Interviewer: The target is a histidine phosphatase family protein from Gammaproteobacteria.

Target sequence: MIYLIRHASPKVDYSRCGAALAKVRLDEYNHTALIEEDEISGFLNRAPLSQPLLSAEATILSSPVNRAYATACRLFDAQRVQRDSRLHEYDLRLSAIPWVTMGLRQWFALHRVAWLLGISLGAASRKDEYRRAAAVADELYAASTEAGKTVVVVSHGMFLRSVRQRLQKQGMQAHTVYRSGCFTVETLTP

Starting minibinder sequence: MHIKEGSPEFDDLLKRASKVFDKLKEEYGPDDIEDAELEDKFIERVENKIDKQGVEAVDYSKDL

Computed backbone of the complex, before any changes:
């Protein structure tokens, strides 16, 4: 069994902003360890959903990025959490258009879509990012199916979406166990 | 369509997409979907279209 867990929402200002402020807030988003812990507490308080994860004899991998590592340490004892640099999020760059204002989440989503369409703004390519996600997914598949291990991965939205898609192409079934804000718990089973 | 940074087409994409979230929120029910999930649904819709039909199939007036 594989658990894919997206970090809880970072505590940043999500309100409408222009490009300059969006870049400042993206920098905060990328570095803060402060997360919306209520998103995680909501999951933990639902024992039928959380106890299978918390009681599992599992390998626990986390992105080293602060928001993901903070989420992993809220779920598990820090000494159990292994940081794996391959689990970092896809690079995100924002344009400097001075007349546009929108919510911070809209800034992020719009520029992810631009990136999907080939407008990278200097970010890493889709090909390179997808290759990294595929390599991780293949290791998780082997650990789960060949070794019979449970593996937990705490990481990020775009990266985990690519990992899940690769595992689904290998015949695994995806199931969303819980979602609150950015915090998401998914399982992959044969 | 090939869109480059700093082009009028890129600027138009950004302007139109700033309104897309309101449309998606109405489609999914404004009381039934969180903003973070709405972002995920937007990205997912575009990525799925690219995967099935190629990047040239994305219609910026309809898909964004």
């Amino acid at each position: 069994m594989i658990y894919l867990i997206r970090h809880a929402s970072p505590k940043v200002d999500y309100s409408r902003c222009g490009a300059a402020l969006a870049k400042v807030r993206l920098d905060e988003y990328n570095h803060t360890a402060l997360i919306e812990e209520d998103e995680i507490s909501g999951f933990l308080n639902r024992a039928p959903l959380s106890q299978p994860l918390l009681s599992a004899e599992a390998t626990i991998l986390s992105s080293p990025v602060n928001r993901a590592y903070a989420t992993a340490c809220r779920l598990f004892d820090a000494q159990r959490v292994q940081r794996d640099s391959r689990l970092h999020e896809y690079d995100l760059r924002l344009s400097a258009i001075p007349w546009v204002t929108m919510g911070l989440r809209q800034w992020f989503a719009l520029h992810r879509v631009a990136w999907l369409l080939g407008i990278s703004l200097g970010a890493a390519s889709r090909k390179d990012e997808y290759r990294r996600a595929a390599a991780v997914a293949d290791e998780l598949y082997a650990a789960s199916t060949e070794a019979g291990k449970t593996v937990v991965v705490v990481s990020h939205g775009m990266f985990l979406r690519s990992v899940r898609q690769r595992l689904q192409k290998q015949g695994m079934q995806a199931h969303t166990v819980y979602r609150s804000g950015c915090f998401t718990v998914e399982t992959l089973t044969p | 369509m090939h869109i480059k940074e700093g082009s009028p087409e890129f600027d138009d994409l950004l302007k139109r997409a700033s309104k897309v979230f309101d449309k998606l929120k109405e489609e999914y029910g404004p009381d039934d979907i969180e903003d973070a999930e709405l972002e995920d649904k937007f990205i997912e819709r575009v990525e799925n279209k690219i995967d099935k039909q190629g990047v040239e199939a994305v219609d910026y007036s309809k898909d964004l």

Designer: All the structures and binding effects discussed here are computed predictions, not laboratory measurements.

Interviewer: What does L14V do in the binder's first helix?

Designer: Predicted binding is unchanged, so the parent sequence stays. The shorter valine still meets the target's Ile97 and Leu110 and adds Val100, which suggests that this hydrophobic patch accepts more than one shape.

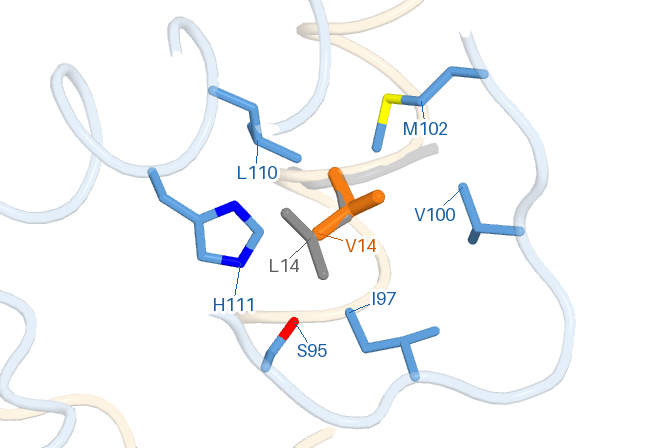
L14V near target Ile97, Val100 and Leu110, with the old side chain gray, the new one orange and target residues blue. Each close-up shows one of several predicted models, with close polar atoms joined by dashes; the text counts only contacts that most of the models share.

Interviewer: And E39M, in the second helix?

Designer: The predicted effect is neutral, and Glu39 stays in the binder. Methionine lies against the target's Arg105 and Ala109 just as glutamate does, so those contacts apparently need no negative charge.

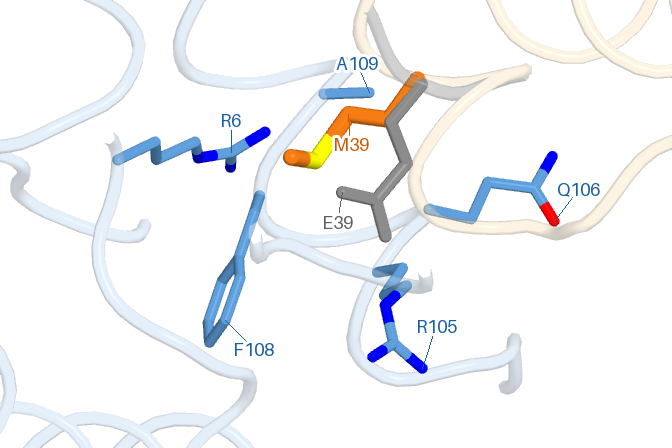
E39M beside target Arg105 and Ala109.

Interviewer: What about I3Q/I50L, in the opening loop and second helix?

Designer: The modelled interaction gets weaker, and both are dropped. Glutamine keeps the contact with target Ile119, but leucine at 50 holds only target Leu117, where isoleucine also reaches Leu116. A salt bridge to target Arg161 and a hydrogen bond to Tyr130 disappear too. Poorer hydrophobic coverage may contribute, though neither substitution is isolated.

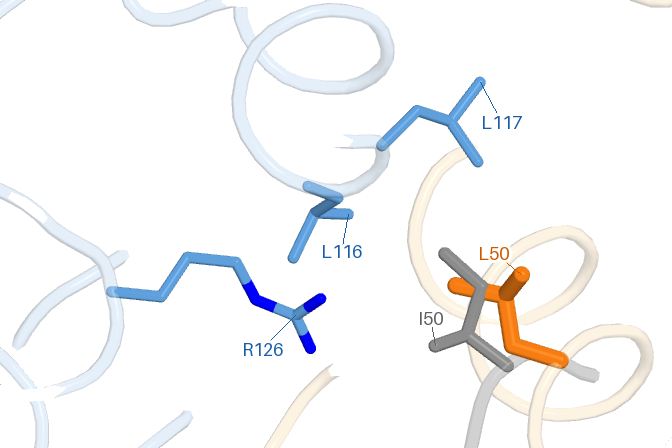
I50L with target Leu116 and Leu117.

Interviewer: How does F21Y fare in the first helix?

Designer: Predicted binding is greatly improved, and this design becomes the parent sequence. Either ring rests against the target's Gln106 and Ala109, so the local contacts don't explain the gain. Elsewhere, binder Ser18 gains a hydrogen bond to target Gln106, binder Leu13 reaches target Leu117, and the binder's Asp40 backbone bonds to target Arg161, which loses its salt bridge with binder Glu44.

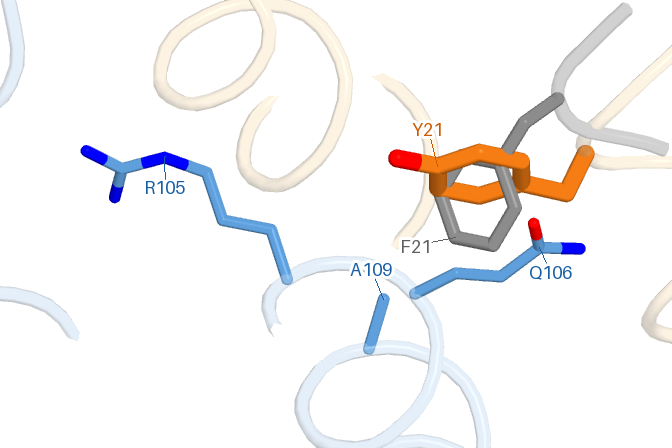
F21Y next to target Gln106 and Ala109.

Interviewer: What happens with F10Y/L14I in the same helix?

Designer: The calculation has no real preference, so neither is kept. Tyrosine forms hydrogen bonds with the target's Ser95 and His111 but gives up Ile97, while isoleucine preserves leucine's contacts. New hydrogen bonds may only repay the cost of taking polar groups out of water.

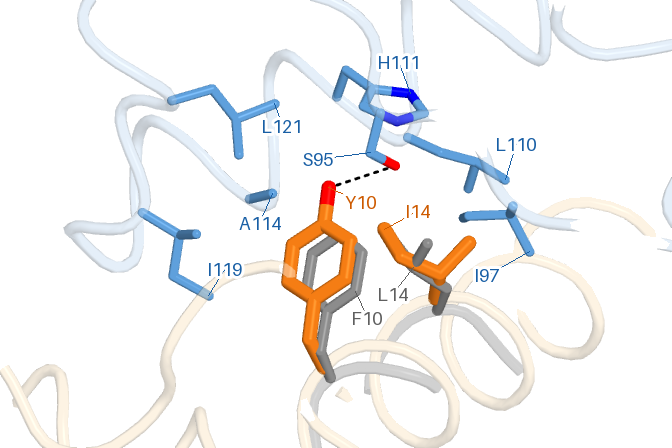
F10Y/L14I among target Ser95, Ile97, Leu110 and His111.

Interviewer: And L14M/E34S?

Designer: The predicted effect is positive, and both join the parent sequence. Methionine retains the target's Ile97 and Leu110 and extends to Trp99 and His111. In the binder's loop, serine loses glutamate's hydrogen bond to the backbone of target Gly181. Binder Asp22 also gains a hydrogen bond to target Gln106, and binder Glu39 a salt bridge with target Arg105. Methionine's flexible reach is a plausible cause, but the credit belongs to the pair.

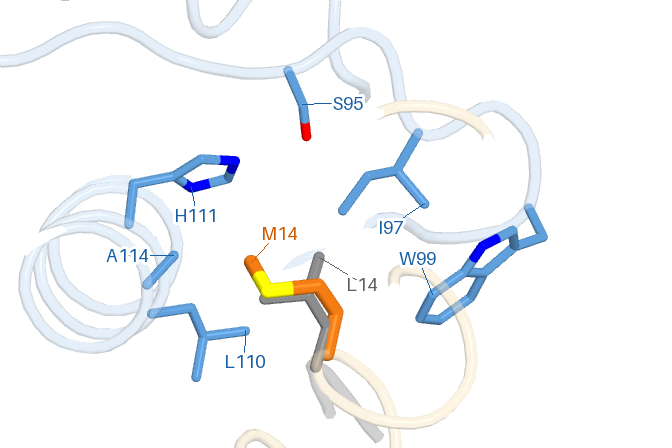
L14M with target Ile97, Trp99, Leu110 and His111.

Interviewer: What does A36E do, early in the second helix?

Designer: It leaves predicted binding about the same, and alanine stays. Glutamate keeps the contact with target Cys182, reaches Gly181 and forms a salt bridge with Arg105. That arginine already pairs with binder Glu39, so another acid may add little.

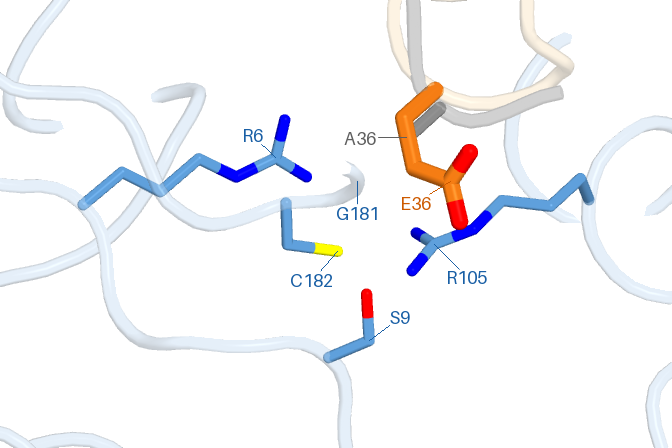
A36E near target Arg105, Gly181 and Cys182.

Interviewer: And next door, D35E?

Designer: The modelled interaction holds level, so the substitution is set aside. Both acids touch target Arg105, and the extra length finds no new partner. Binder Asp40 loses its salt bridge with target Arg179 at no evident cost.

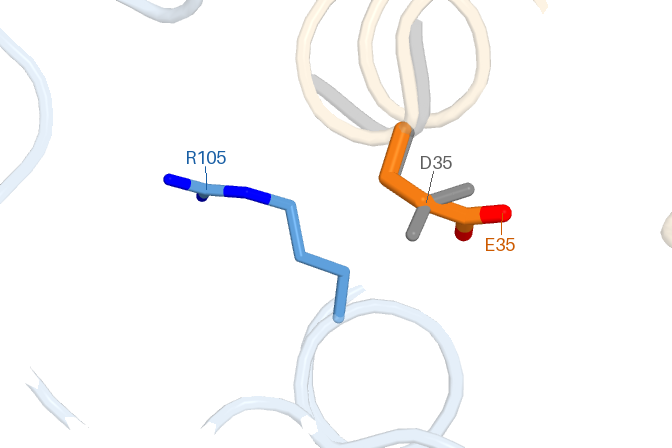
D35E beside target Arg105.

Interviewer: How about Y21N?

Designer: Predicted binding is reduced, and tyrosine stays. The small, polar asparagine hardly reaches the target's Gln106 and Ala109, and binder Phe42 also loses contact with that alanine. A broad aromatic ring seems to cover this part of the target helix better.

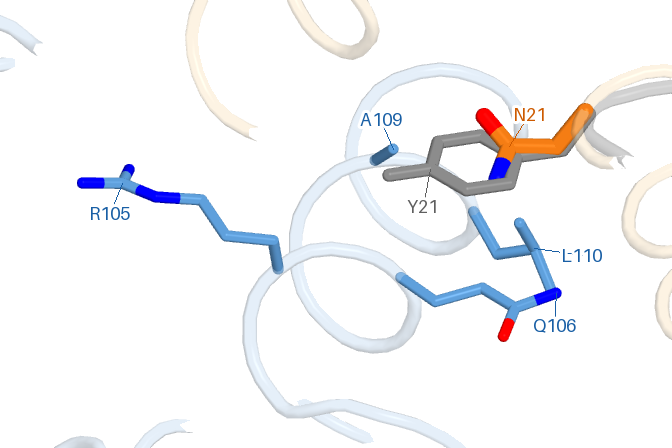
Y21N with target Gln106 and Ala109.

Interviewer: What comes of F10W?

Designer: The predicted effect is neutral, leaving phenylalanine in place. Tryptophan keeps the target's Ser95 and Ile119, trades Ile97 for His111, Ala114 and Leu121, and donates a hydrogen bond to the Ala96 backbone. The site appears to have room for a larger ring without rewarding it.

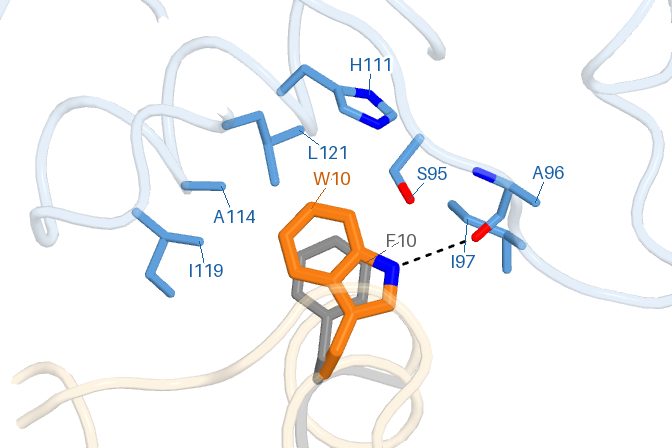
F10W among target Ala96, His111, Ala114, Ile119 and Leu121.

Interviewer: And D59I, in the third helix?

Designer: The modelled interaction gets stronger, and the substitution enters the parent sequence. Aspartate only grazes target Leu117, whereas isoleucine settles against it, joining the binder's Ile50, Val55 and Val58. Replacing a charge with a hydrocarbon side chain probably helps bury that leucine. Farther away, the binder's Ala36 backbone gains a hydrogen bond to target Arg179.

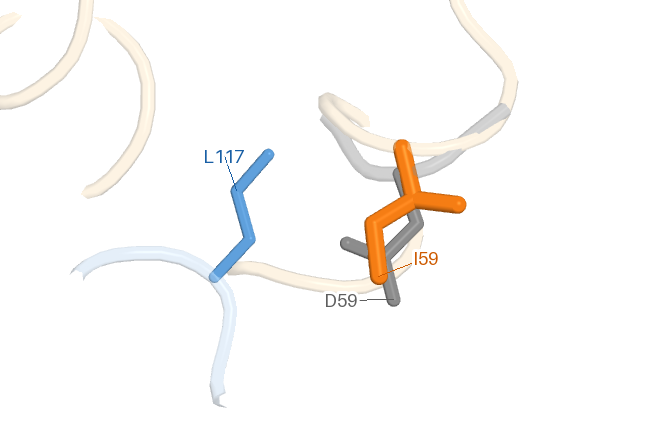
D59I beside target Leu117.

Interviewer: What if Y21F restores the original ring?

Designer: Predicted binding is unchanged, and the parent sequence keeps tyrosine. Both rings contact the target's Gln106 and Ala109. The hydroxyl therefore seems dispensable in this background, despite the large earlier gain. Its value may depend on the surrounding sequence, though the contacts don't show how.

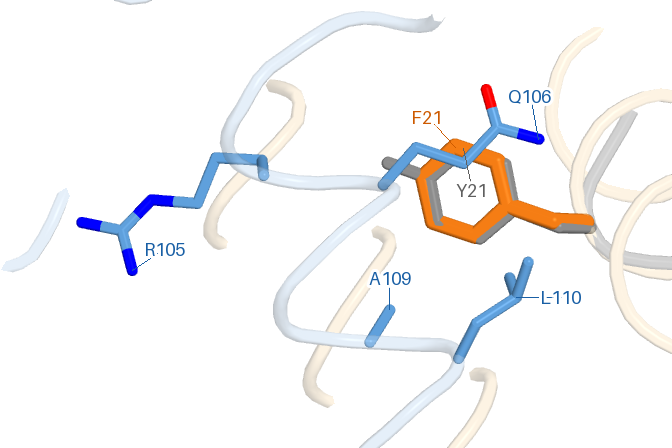
Y21F near target Gln106, Ala109 and Leu110.

Interviewer: How does D22V/E47W do, across the first two helices?

Designer: The pair is neither favored nor disfavored by the calculation, and is not carried forward. Valine loses the hydrogen bond to target Gln106. Tryptophan gives up a salt bridge with target Arg161 and a hydrogen bond to Gln165, but spreads over Tyr90, Leu116, Tyr130 and Met158, with a hydrogen bond to Tyr130. The gains and losses may cancel.

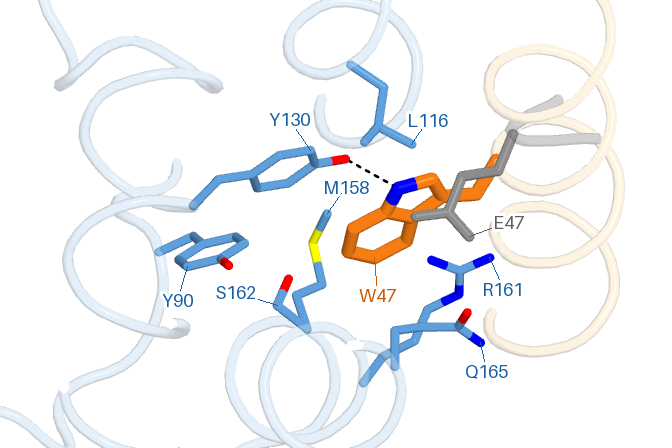
E47W among target Tyr90, Leu116, Tyr130, Met158 and Arg161.

Interviewer: And reversing the charge with E47R?

Designer: There is no clear change in predicted binding, so glutamate stays. Arginine puts a positive charge near target Arg161, but also touches Leu116 and forms a hydrogen bond with Ser162. The original salt bridge looks replaceable.

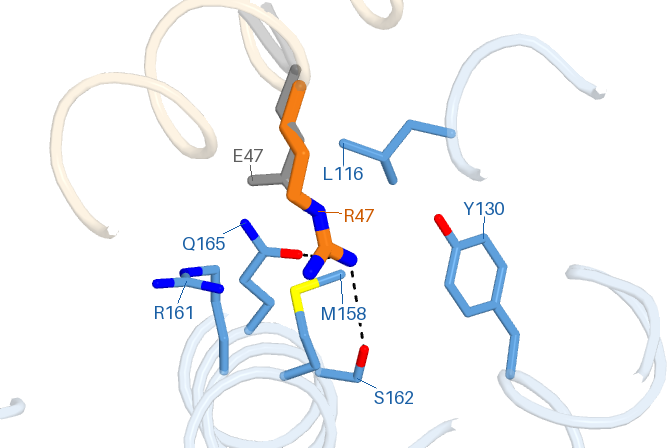
E47R with target Leu116, Arg161 and Ser162.

Interviewer: What about E5Q, in the opening loop?

Designer: Its predicted effect is neutral, and it is not adopted. Like glutamate, glutamine touches the target's Ser95 and Leu121 and bonds to the Ala96 backbone, so the charge appears unimportant.

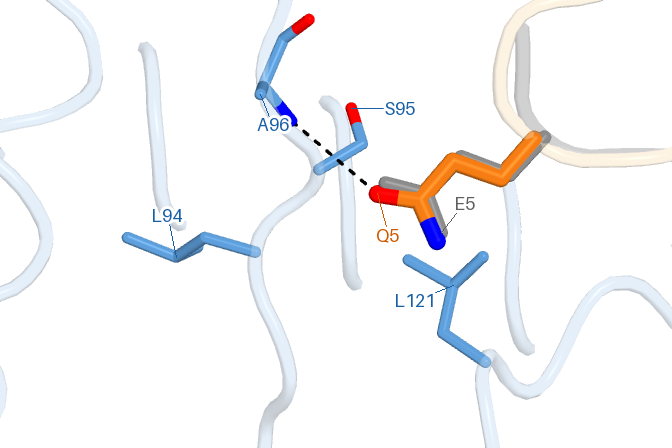
E5Q near target Ser95, Ala96 and Leu121.

Interviewer: What does D40S do in the second helix?

Designer: The modelled interaction is about as strong as before, and aspartate stays. Serine forfeits the salt bridges with the target's Arg6 and Arg179. The contacts show no compensation, so these charge pairs may contribute little overall.

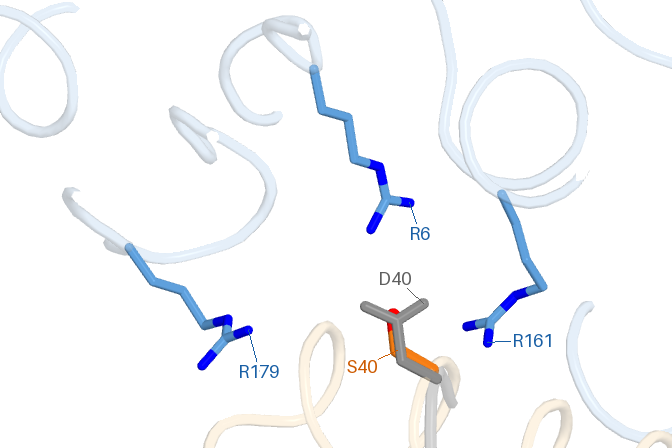
D40S with target Arg6, Arg161 and Arg179.

Interviewer: And I3W?

Designer: Predicted binding holds steady, so isoleucine remains. Either side chain leans on Ile119 in a target loop, and tryptophan's added bulk finds nothing else to touch.

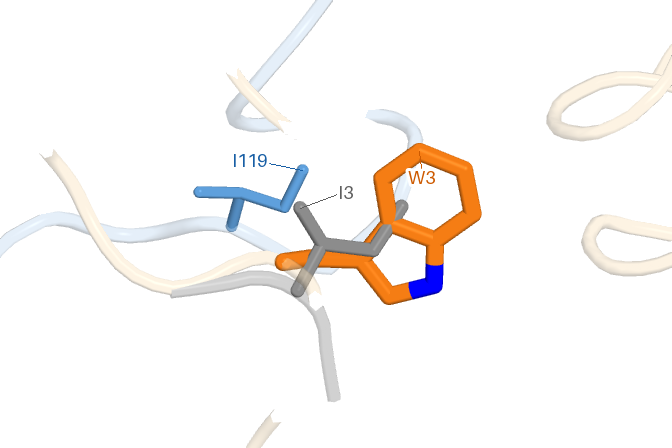
I3W beside target Ile119.

Interviewer: How does F10V fare?

Designer: It is disfavored by the calculation, and phenylalanine stays. Valine holds target Ile119 but loses Ser95 and Ile97. Since tyrosine and tryptophan are tolerated, this position seems to need a large side chain to span the two target loops.

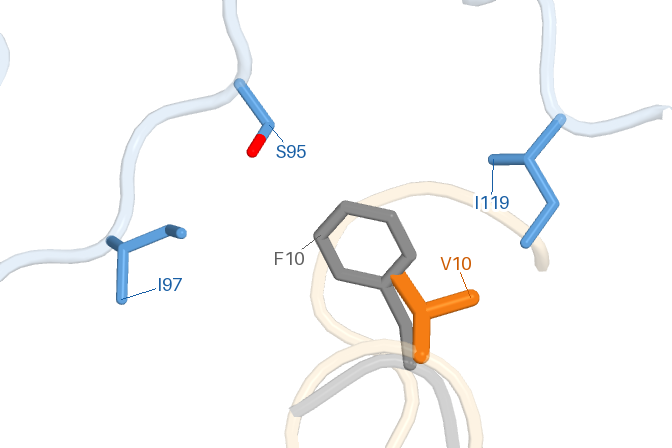
F10V with target Ser95, Ile97 and Ile119.

Interviewer: Which design comes out best overall?

Designer: The one carrying L14M/F21Y/E34S/D59I, whose predicted binding is greatly improved over the start.

Its sequence is: MHIKEGSPEFDDLMKRASKVYDKLKEEYGPDDISDAELEDKFIERVENKIDKQGVEAVIYSKDL

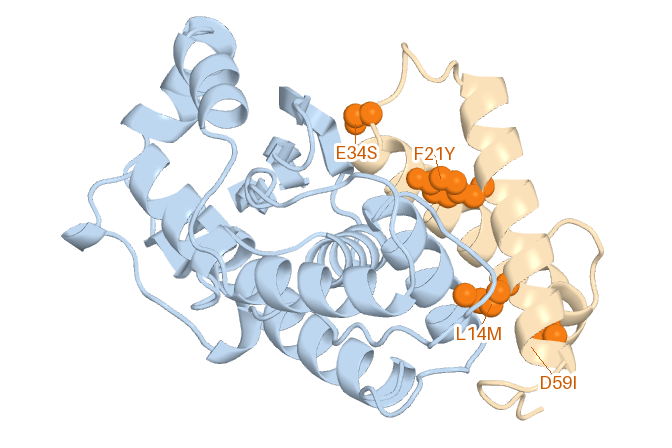
The final complex, with the target pale blue, the binder pale orange and side chains that differ from the start as orange spheres.

Interviewer: What does this target want from a binder?

Designer: The predictions favor hydrophobic coverage of the target helix from Ala109 to Leu117 and its neighboring loops. On the binder, that means aromatic rings at 10 and 21, and a nonpolar side chain at 59 joining Leu13, Ile50, Val55 and Val58 around target Leu117. Binder position 14 accepts several hydrophobic residues, with methionine favored when it comes with Ser34. The binder's Phe42, Ile43 and Val46 also cover the target helix, though they are never varied.

The calculation is largely indifferent to individual salt bridges with the target's arginines, and to extra bulk at binder positions 3 and 10. What it favors avoiding is a small side chain in place of either ring, and the combination I3Q/I50L.